# A minibinder series against a DUF1018 domain-containing protein

The surface covered by the binder is formed largely by helices and loops, with nonpolar side chains lying among charged ones. It belongs to the target, a DUF1018 domain-containing protein from Weeksellaceae, which the 65-residue minibinder meets with two helices. All structures and binding effects described here are computed, not measured.

Target sequence: MATIKKLQTLFSKKGFTTEERHEVIYNFTGGRTQSSRELNRQELIDLCNALEGIKKSKTKLISTCLSILEVEGIHRPNEPILEFTEKGARPNPFGHLNKWMLERSIYKKPLAFHSVSELEVLLRQLHKLAENNKKSAKKFGNKAYWNKADKLKNLN

Starting binder sequence: SIEELEEILMEMNNFLEYLYMLRKKLKKSGKGNEEAIEIVEEMIEKMFIMIEIFQGYIKRVKASQ

Modelled complex:
Amino acid sequence: MATIKKLQTLFSKKGFTTEERHEVIYNFTGGRTQSSRELNRQELIDLCNALEGIKKSKTKLISTCLSILEVEGIHRPNEPILEFTEKGARPNPFGHLNKWMLERSIYKKPLAFHSVSELEVLLRQLHKLAENNKKSAKKFGNKAYWNKADKLKNLN
Amino acid sequence: SIEELEEILMEMNNFLEYLYMLRKKLKKSGKGNEEAIEIVEEMIEKMFIMIEIFQGYIKRVKASQ
């Protein structure tokens, strides 16, 4: 049952400081309040569910996805995309990753926006991609490598 | 605006990706980084919670028009 006590226990269990809890509640209520006592019943239910919905397995799933993306040449943090701003050119080490996630991945959204169940599906896509790239390398040798590099360049 | 809210959410995604890169670098540099790794992992977990909450807020704003 969602109660103020349950909410405070969840915040404590997740390691939120008092200030962090106030900020979360403020953002959750769209600026209406920082106080858990001013949450209505539906807001208590929704916030407790959001805090319960994050699992340690999500952190591991994202780490695994990032590892495969880097091995397959999709995530290239050492080849940042230059972004031009009013302050000048700024390197973005996540540019290739974010572009692929938005344009080619199964859910077409940034990595951090996935639920656990969505990450499991994405991981299956990435395993299949890795397996297909391995089969292409076997069949065509260096030509399979060229096709992978050309695909990544053309995704720009 | 919804566009501004979605930009903030994208910045949160980029910060989370930075935390994973930092965690990887700390693990690679070897011994003596265990406390720093724990702090980064805690930040990653907190960022997931904040992103989920903010996604819910944006969804409610979109539904209300």

Each round mutates the baseline, the best binder so far.

## 1. Tyrosine 20 to glutamate

Binder Tyr20, in helix 1, rests against target Thr59, Ile62, Ser63 and Leu66 and hydrogen-bonds to the Thr59 backbone. Bearing glutamate here, the binder is predicted to bind less strongly. No reliable pose emerges, possibly because a charge suits this largely nonpolar patch poorly.

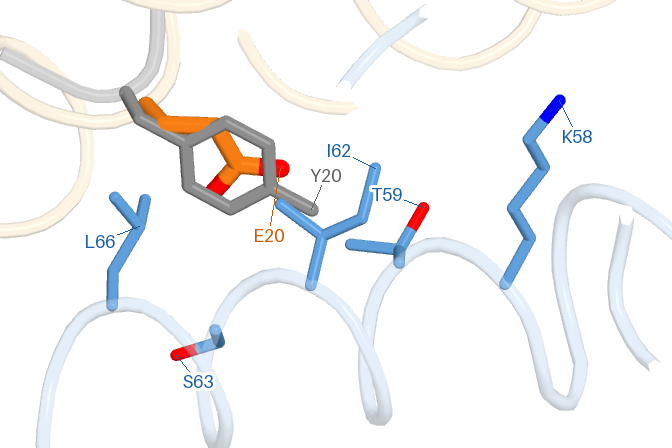
Tyrosine 20 (gray) to glutamate (orange), with target Thr59, Ile62 and Leu66 (blue). Each close-up shows one of several predicted models, with close polar atoms joined by dashes; the discussion ignores those that don't recur across predictions.

## 2. Glutamate 52 to arginine

In helix 2, binder Glu52 contacts target Ala50. Arginine renders the modelled binder less sticky toward the target. Its placement is uncertain, so contacts cannot explain the loss, although repulsion from nearby target Lys58 is conceivable.

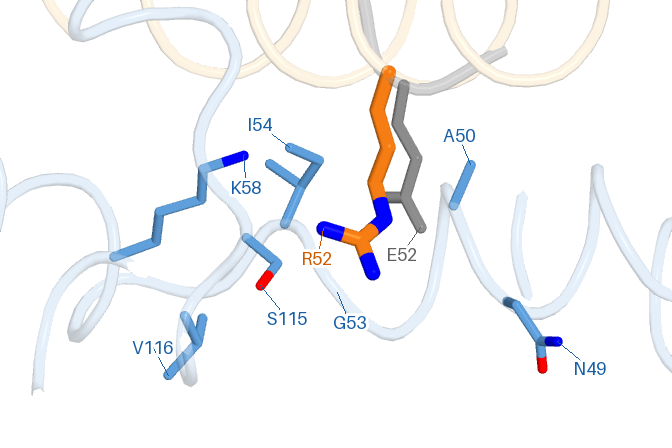
Glutamate 52 to arginine, with target Ala50, Ile54 and Lys58.

## 3. Tyrosine 20 to alanine

This mutation removes the binder ring that lies against target Thr59, Ile62, Ser63 and Leu66. In its presence, computed binding appears diminished. The complex cannot be modelled with confidence; a methyl group is probably too small to cover the patch.

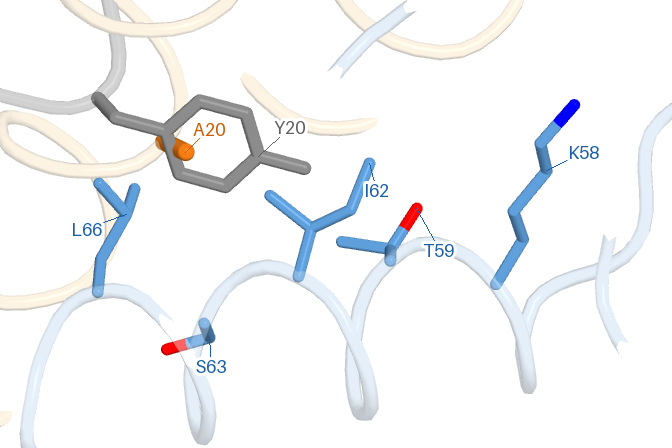
Tyrosine 20 to alanine, with target Thr59, Ile62 and Leu66.

## 4. Leucine 16 to glutamate

Binder Leu16, in helix 1, touches target Ala112. Following mutation to glutamate, the complex shows essentially unchanged predicted binding, and the baseline stands. Glu16 only grazes target Ile62 and Ala112, and the binder shifts. Among other changes, binder Tyr20 loses its hydrogen bond while binder Arg23 gains one to target Ser63, so gains may offset losses.

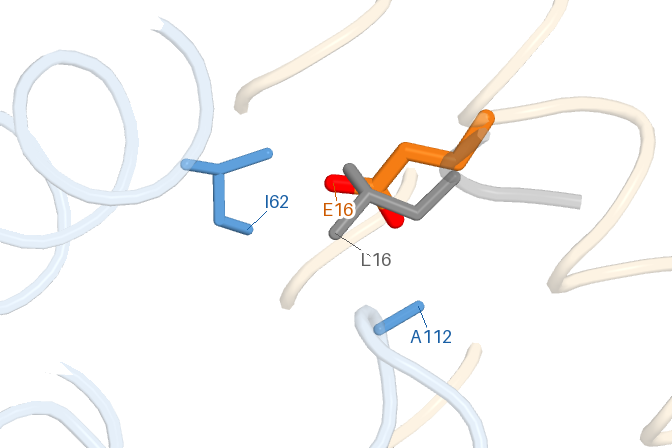
Leucine 16 to glutamate, with target Ile62 and Ala112.

## 5. Asparagine 13 to valine

Binder Asn13, in helix 1, sits against target Pro110, Ala112 and Phe113 and hydrogen-bonds to the Ala112 backbone. Valine is evaluated here, and the prediction is unfavorable. No dependable pose results, perhaps because valine cannot supply that hydrogen bond.

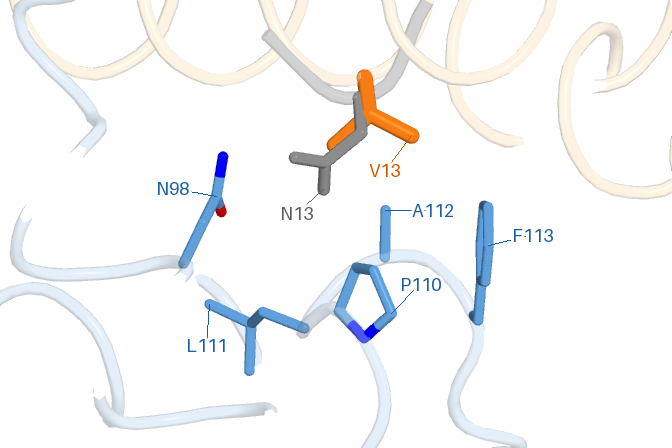
Asparagine 13 to valine, with target Pro110, Ala112 and Phe113.

## 6. Asparagine 13 to tyrosine

Tyrosine replaces the same binder amide, which bonds to the backbone of target Ala112. The computed binding call is a loss, and the binder's position is unresolved. Together with valine, this suggests that the site prefers a compact polar group.

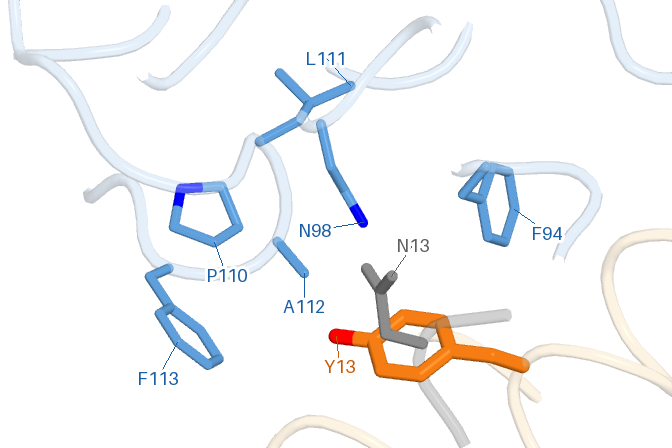
Asparagine 13 to tyrosine, with target Asn98, Pro110, Ala112 and Phe113.

## 7. Tyrosine 20 to phenylalanine

This mutation deletes the hydroxyl through which binder Tyr20 bonds to the backbone of target Thr59. Bearing phenylalanine, the binder is predicted to bind far more strongly and becomes the baseline. The ring still meets target Thr59, Ile62, Ser63 and Leu66. Stripping water from the hydroxyl may have cost more than its hydrogen bond repaid.

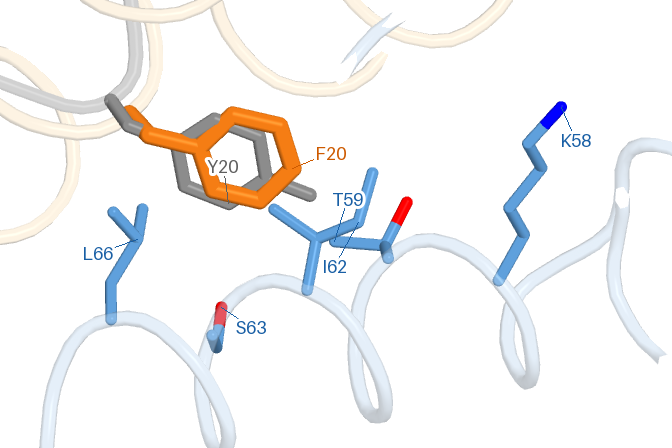
Tyrosine 20 to phenylalanine, with target Thr59, Ile62, Ser63 and Leu66.

## 8. Tyrosine 18 to lysine

Binder Tyr18, in helix 1, leans on Phe94 in a target loop. Lysine leaves the modelled binder less sticky and is not retained. It still reaches Phe94, but a flexible, charged chain is probably a poorer partner for that ring.

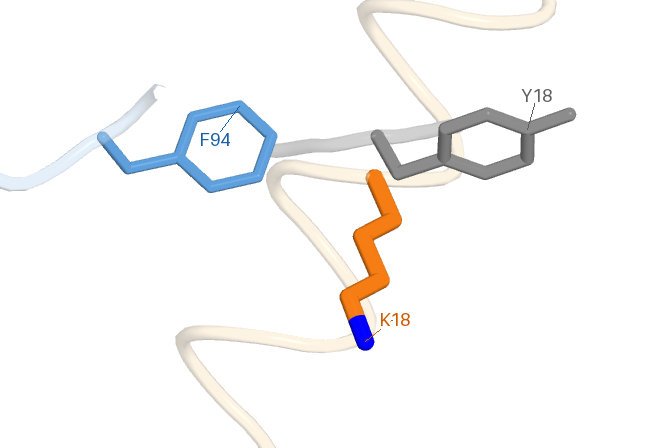
Tyrosine 18 to lysine, with target Phe94.

## 9. Arginine 23 to proline

In the baseline, binder Arg23 hydrogen-bonds from helix 1 to target Ser63. With proline present, predicted binding appears greatly diminished. Pro23 makes no lasting target contact and, lacking a backbone amide hydrogen, probably also disturbs the helix.

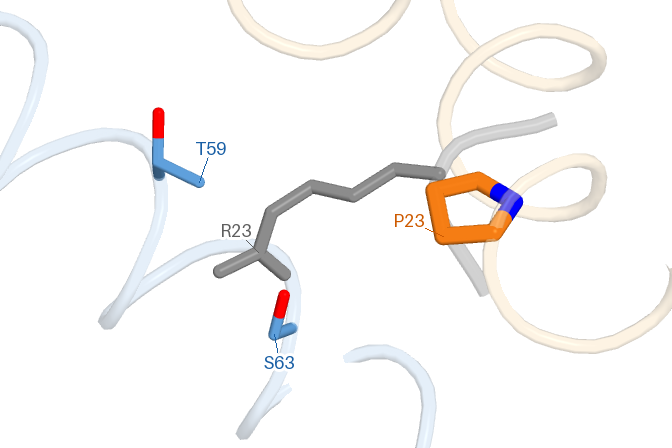
Arginine 23 to proline, with target Thr59 and Ser63.

## 10. Phenylalanine 48 to valine

Binder Phe48, in helix 2, covers target Ile54, Lys58, Thr59 and Ile62. Following mutation to valine, the complex shows impaired computed binding. Of those partners, Val48 keeps only Lys58. A new salt bridge from binder Glu52 to that lysine apparently cannot replace the lost packing.

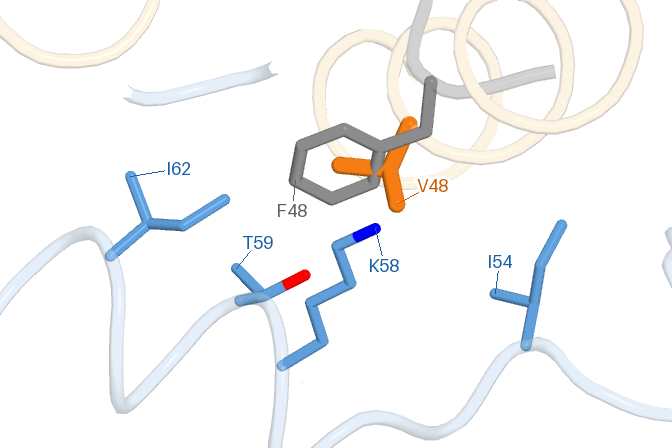
Phenylalanine 48 to valine, with target Ile54, Lys58, Thr59 and Ile62.

## 11. Glutamate 17 to leucine

Binder Glu17, in helix 1, lies against target Phe94 and Leu97. Leucine is evaluated here, and the prediction is favorable, so it joins Phe20 in the baseline. Leu17 keeps both partners and adds target Leu66, while binder Glu11 gains a salt bridge to target Arg90. A hydrocarbon likely suits this nonpolar site better than a carboxylate.

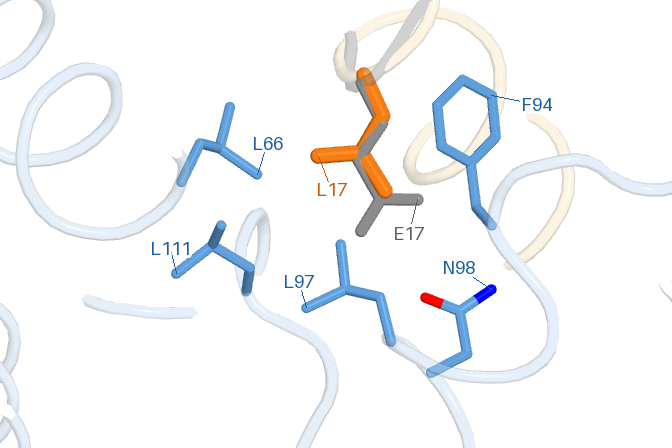
Glutamate 17 to leucine, with target Leu66, Phe94 and Leu97.

## 12. Leucine 17 to tryptophan

Binder Leu17 sits among target Leu66, Phe94 and Leu97. The computed binding call for tryptophan is a large loss, and leucine stays. Trp17 retains these contacts and also reaches target Ile62, Leu111 and Ala112. Its bulk may crowd the site, so touching more need not mean fitting better.

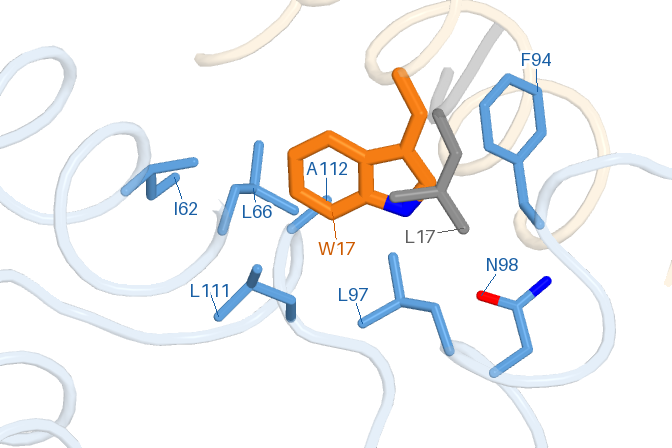
Leucine 17 to tryptophan, with target Ile62, Leu66, Phe94 and Leu97.

## 13. Phenylalanine 20 to leucine

Binder Phe20 now contacts target Thr59, Ile62 and Leu66. Bearing leucine instead, the binder is predicted to bind far less strongly. Leu20 reaches only Leu66, and binder Arg23 loses its hydrogen bond to target Ser63. Nonpolar character alone seems insufficient without the ring's breadth.

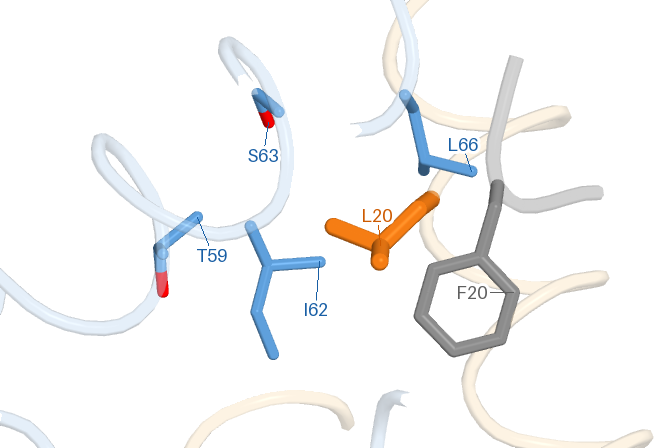
Phenylalanine 20 to leucine, with target Thr59, Ile62 and Leu66.

## 14. Leucine 16 to tyrosine

Binder Leu16 rests on target Ala112. Tyrosine renders the modelled binder much less sticky. Tyr16 touches target Ile62 as well as Ala112, but binder Phe48 loses target Thr59 and Ile62, and binder Leu17 loses target Leu97. The larger ring plausibly pries its neighbours from their partners.

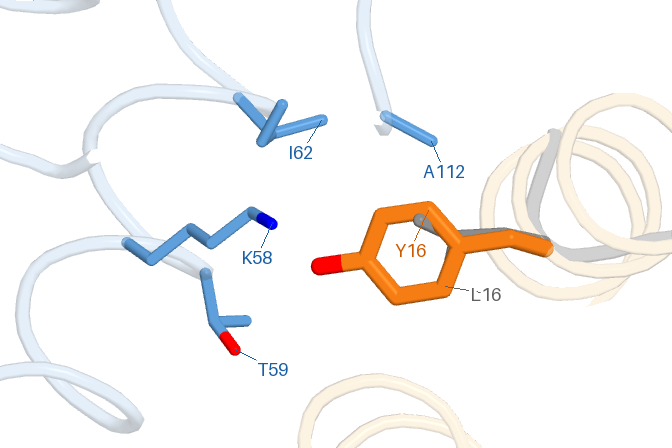
Leucine 16 to tyrosine, with target Ile62 and Ala112 and the old binder overlaid on the new pose.

## 15. Phenylalanine 48 to aspartate

Binder Phe48 now lies across target Lys58, Thr59 and Ile62. In the presence of aspartate, predicted binding appears diminished. Asp48 forms a salt bridge with Lys58 but gives up the other partners. As with valine, lost nonpolar coverage seems to outweigh added charge pairing.

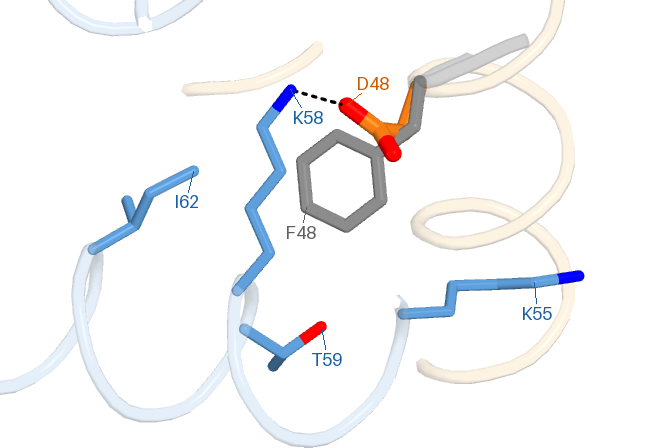
Phenylalanine 48 to aspartate, with target Lys58, Thr59 and Ile62.

## 16. Tyrosine 18 to phenylalanine

Binder Tyr18 now touches target Pro93 and Phe94. Following mutation to phenylalanine, the complex shows about the same computed binding, and tyrosine stays. Phe18 keeps only Phe94. Considered alongside lysine, this suggests that the ring matters more than the hydroxyl.

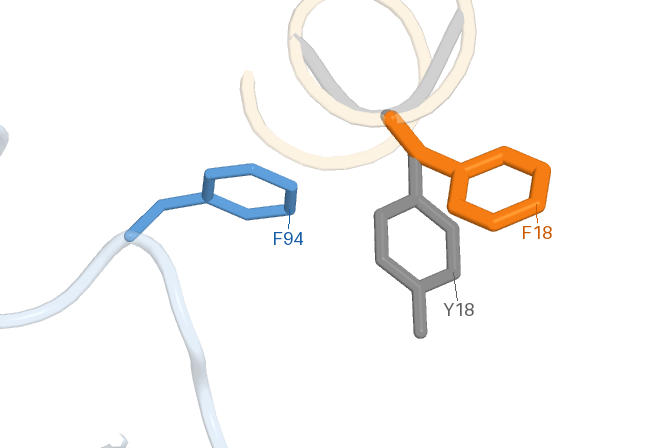
Tyrosine 18 to phenylalanine, with target Phe94 and the old binder overlaid on the new pose.

## The final design and the target's preferences

The best design carries tyrosine 20 to phenylalanine and glutamate 17 to leucine. Its interface is modelled with confidence, and it is predicted to bind far better than the starting binder.

Final binder sequence: SIEELEEILMEMNNFLLYLFMLRKKLKKSGKGNEEAIEIVEEMIEKMFIMIEIFQGYIKRVKASQ

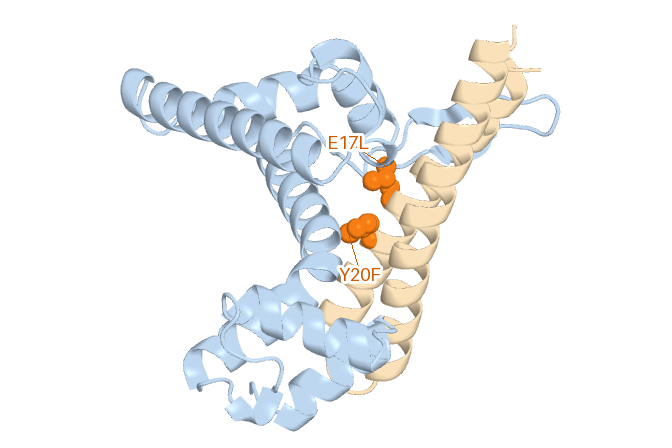
The whole final complex, with the target pale blue, the binder pale orange and its mutated side chains as orange spheres.

The predictions favor a closely fitted nonpolar centre. Phenylalanines at binder positions 20 and 48 together cover the target helix bearing Thr59, Ile62 and Leu66. At binder position 17, a medium-sized hydrophobic side chain suits target Leu66, Phe94 and Leu97, while at position 18 either tested aromatic ring serves against target Phe94.

Around this centre, the predictions favor keeping binder Asn13, whose compact amide bonds to the backbone of target Ala112. They also favor binder Arg23 over proline and Glu52 over arginine, although each rests on a single comparison. They disfavor bulky rings at binder positions 13, 16 and 17, smaller side chains at 20 and 48, and the charged residues examined at 17, 18, 20 and 48. On this surface, a hydrogen bond or salt bridge is not expected to make up for a poorer nonpolar fit.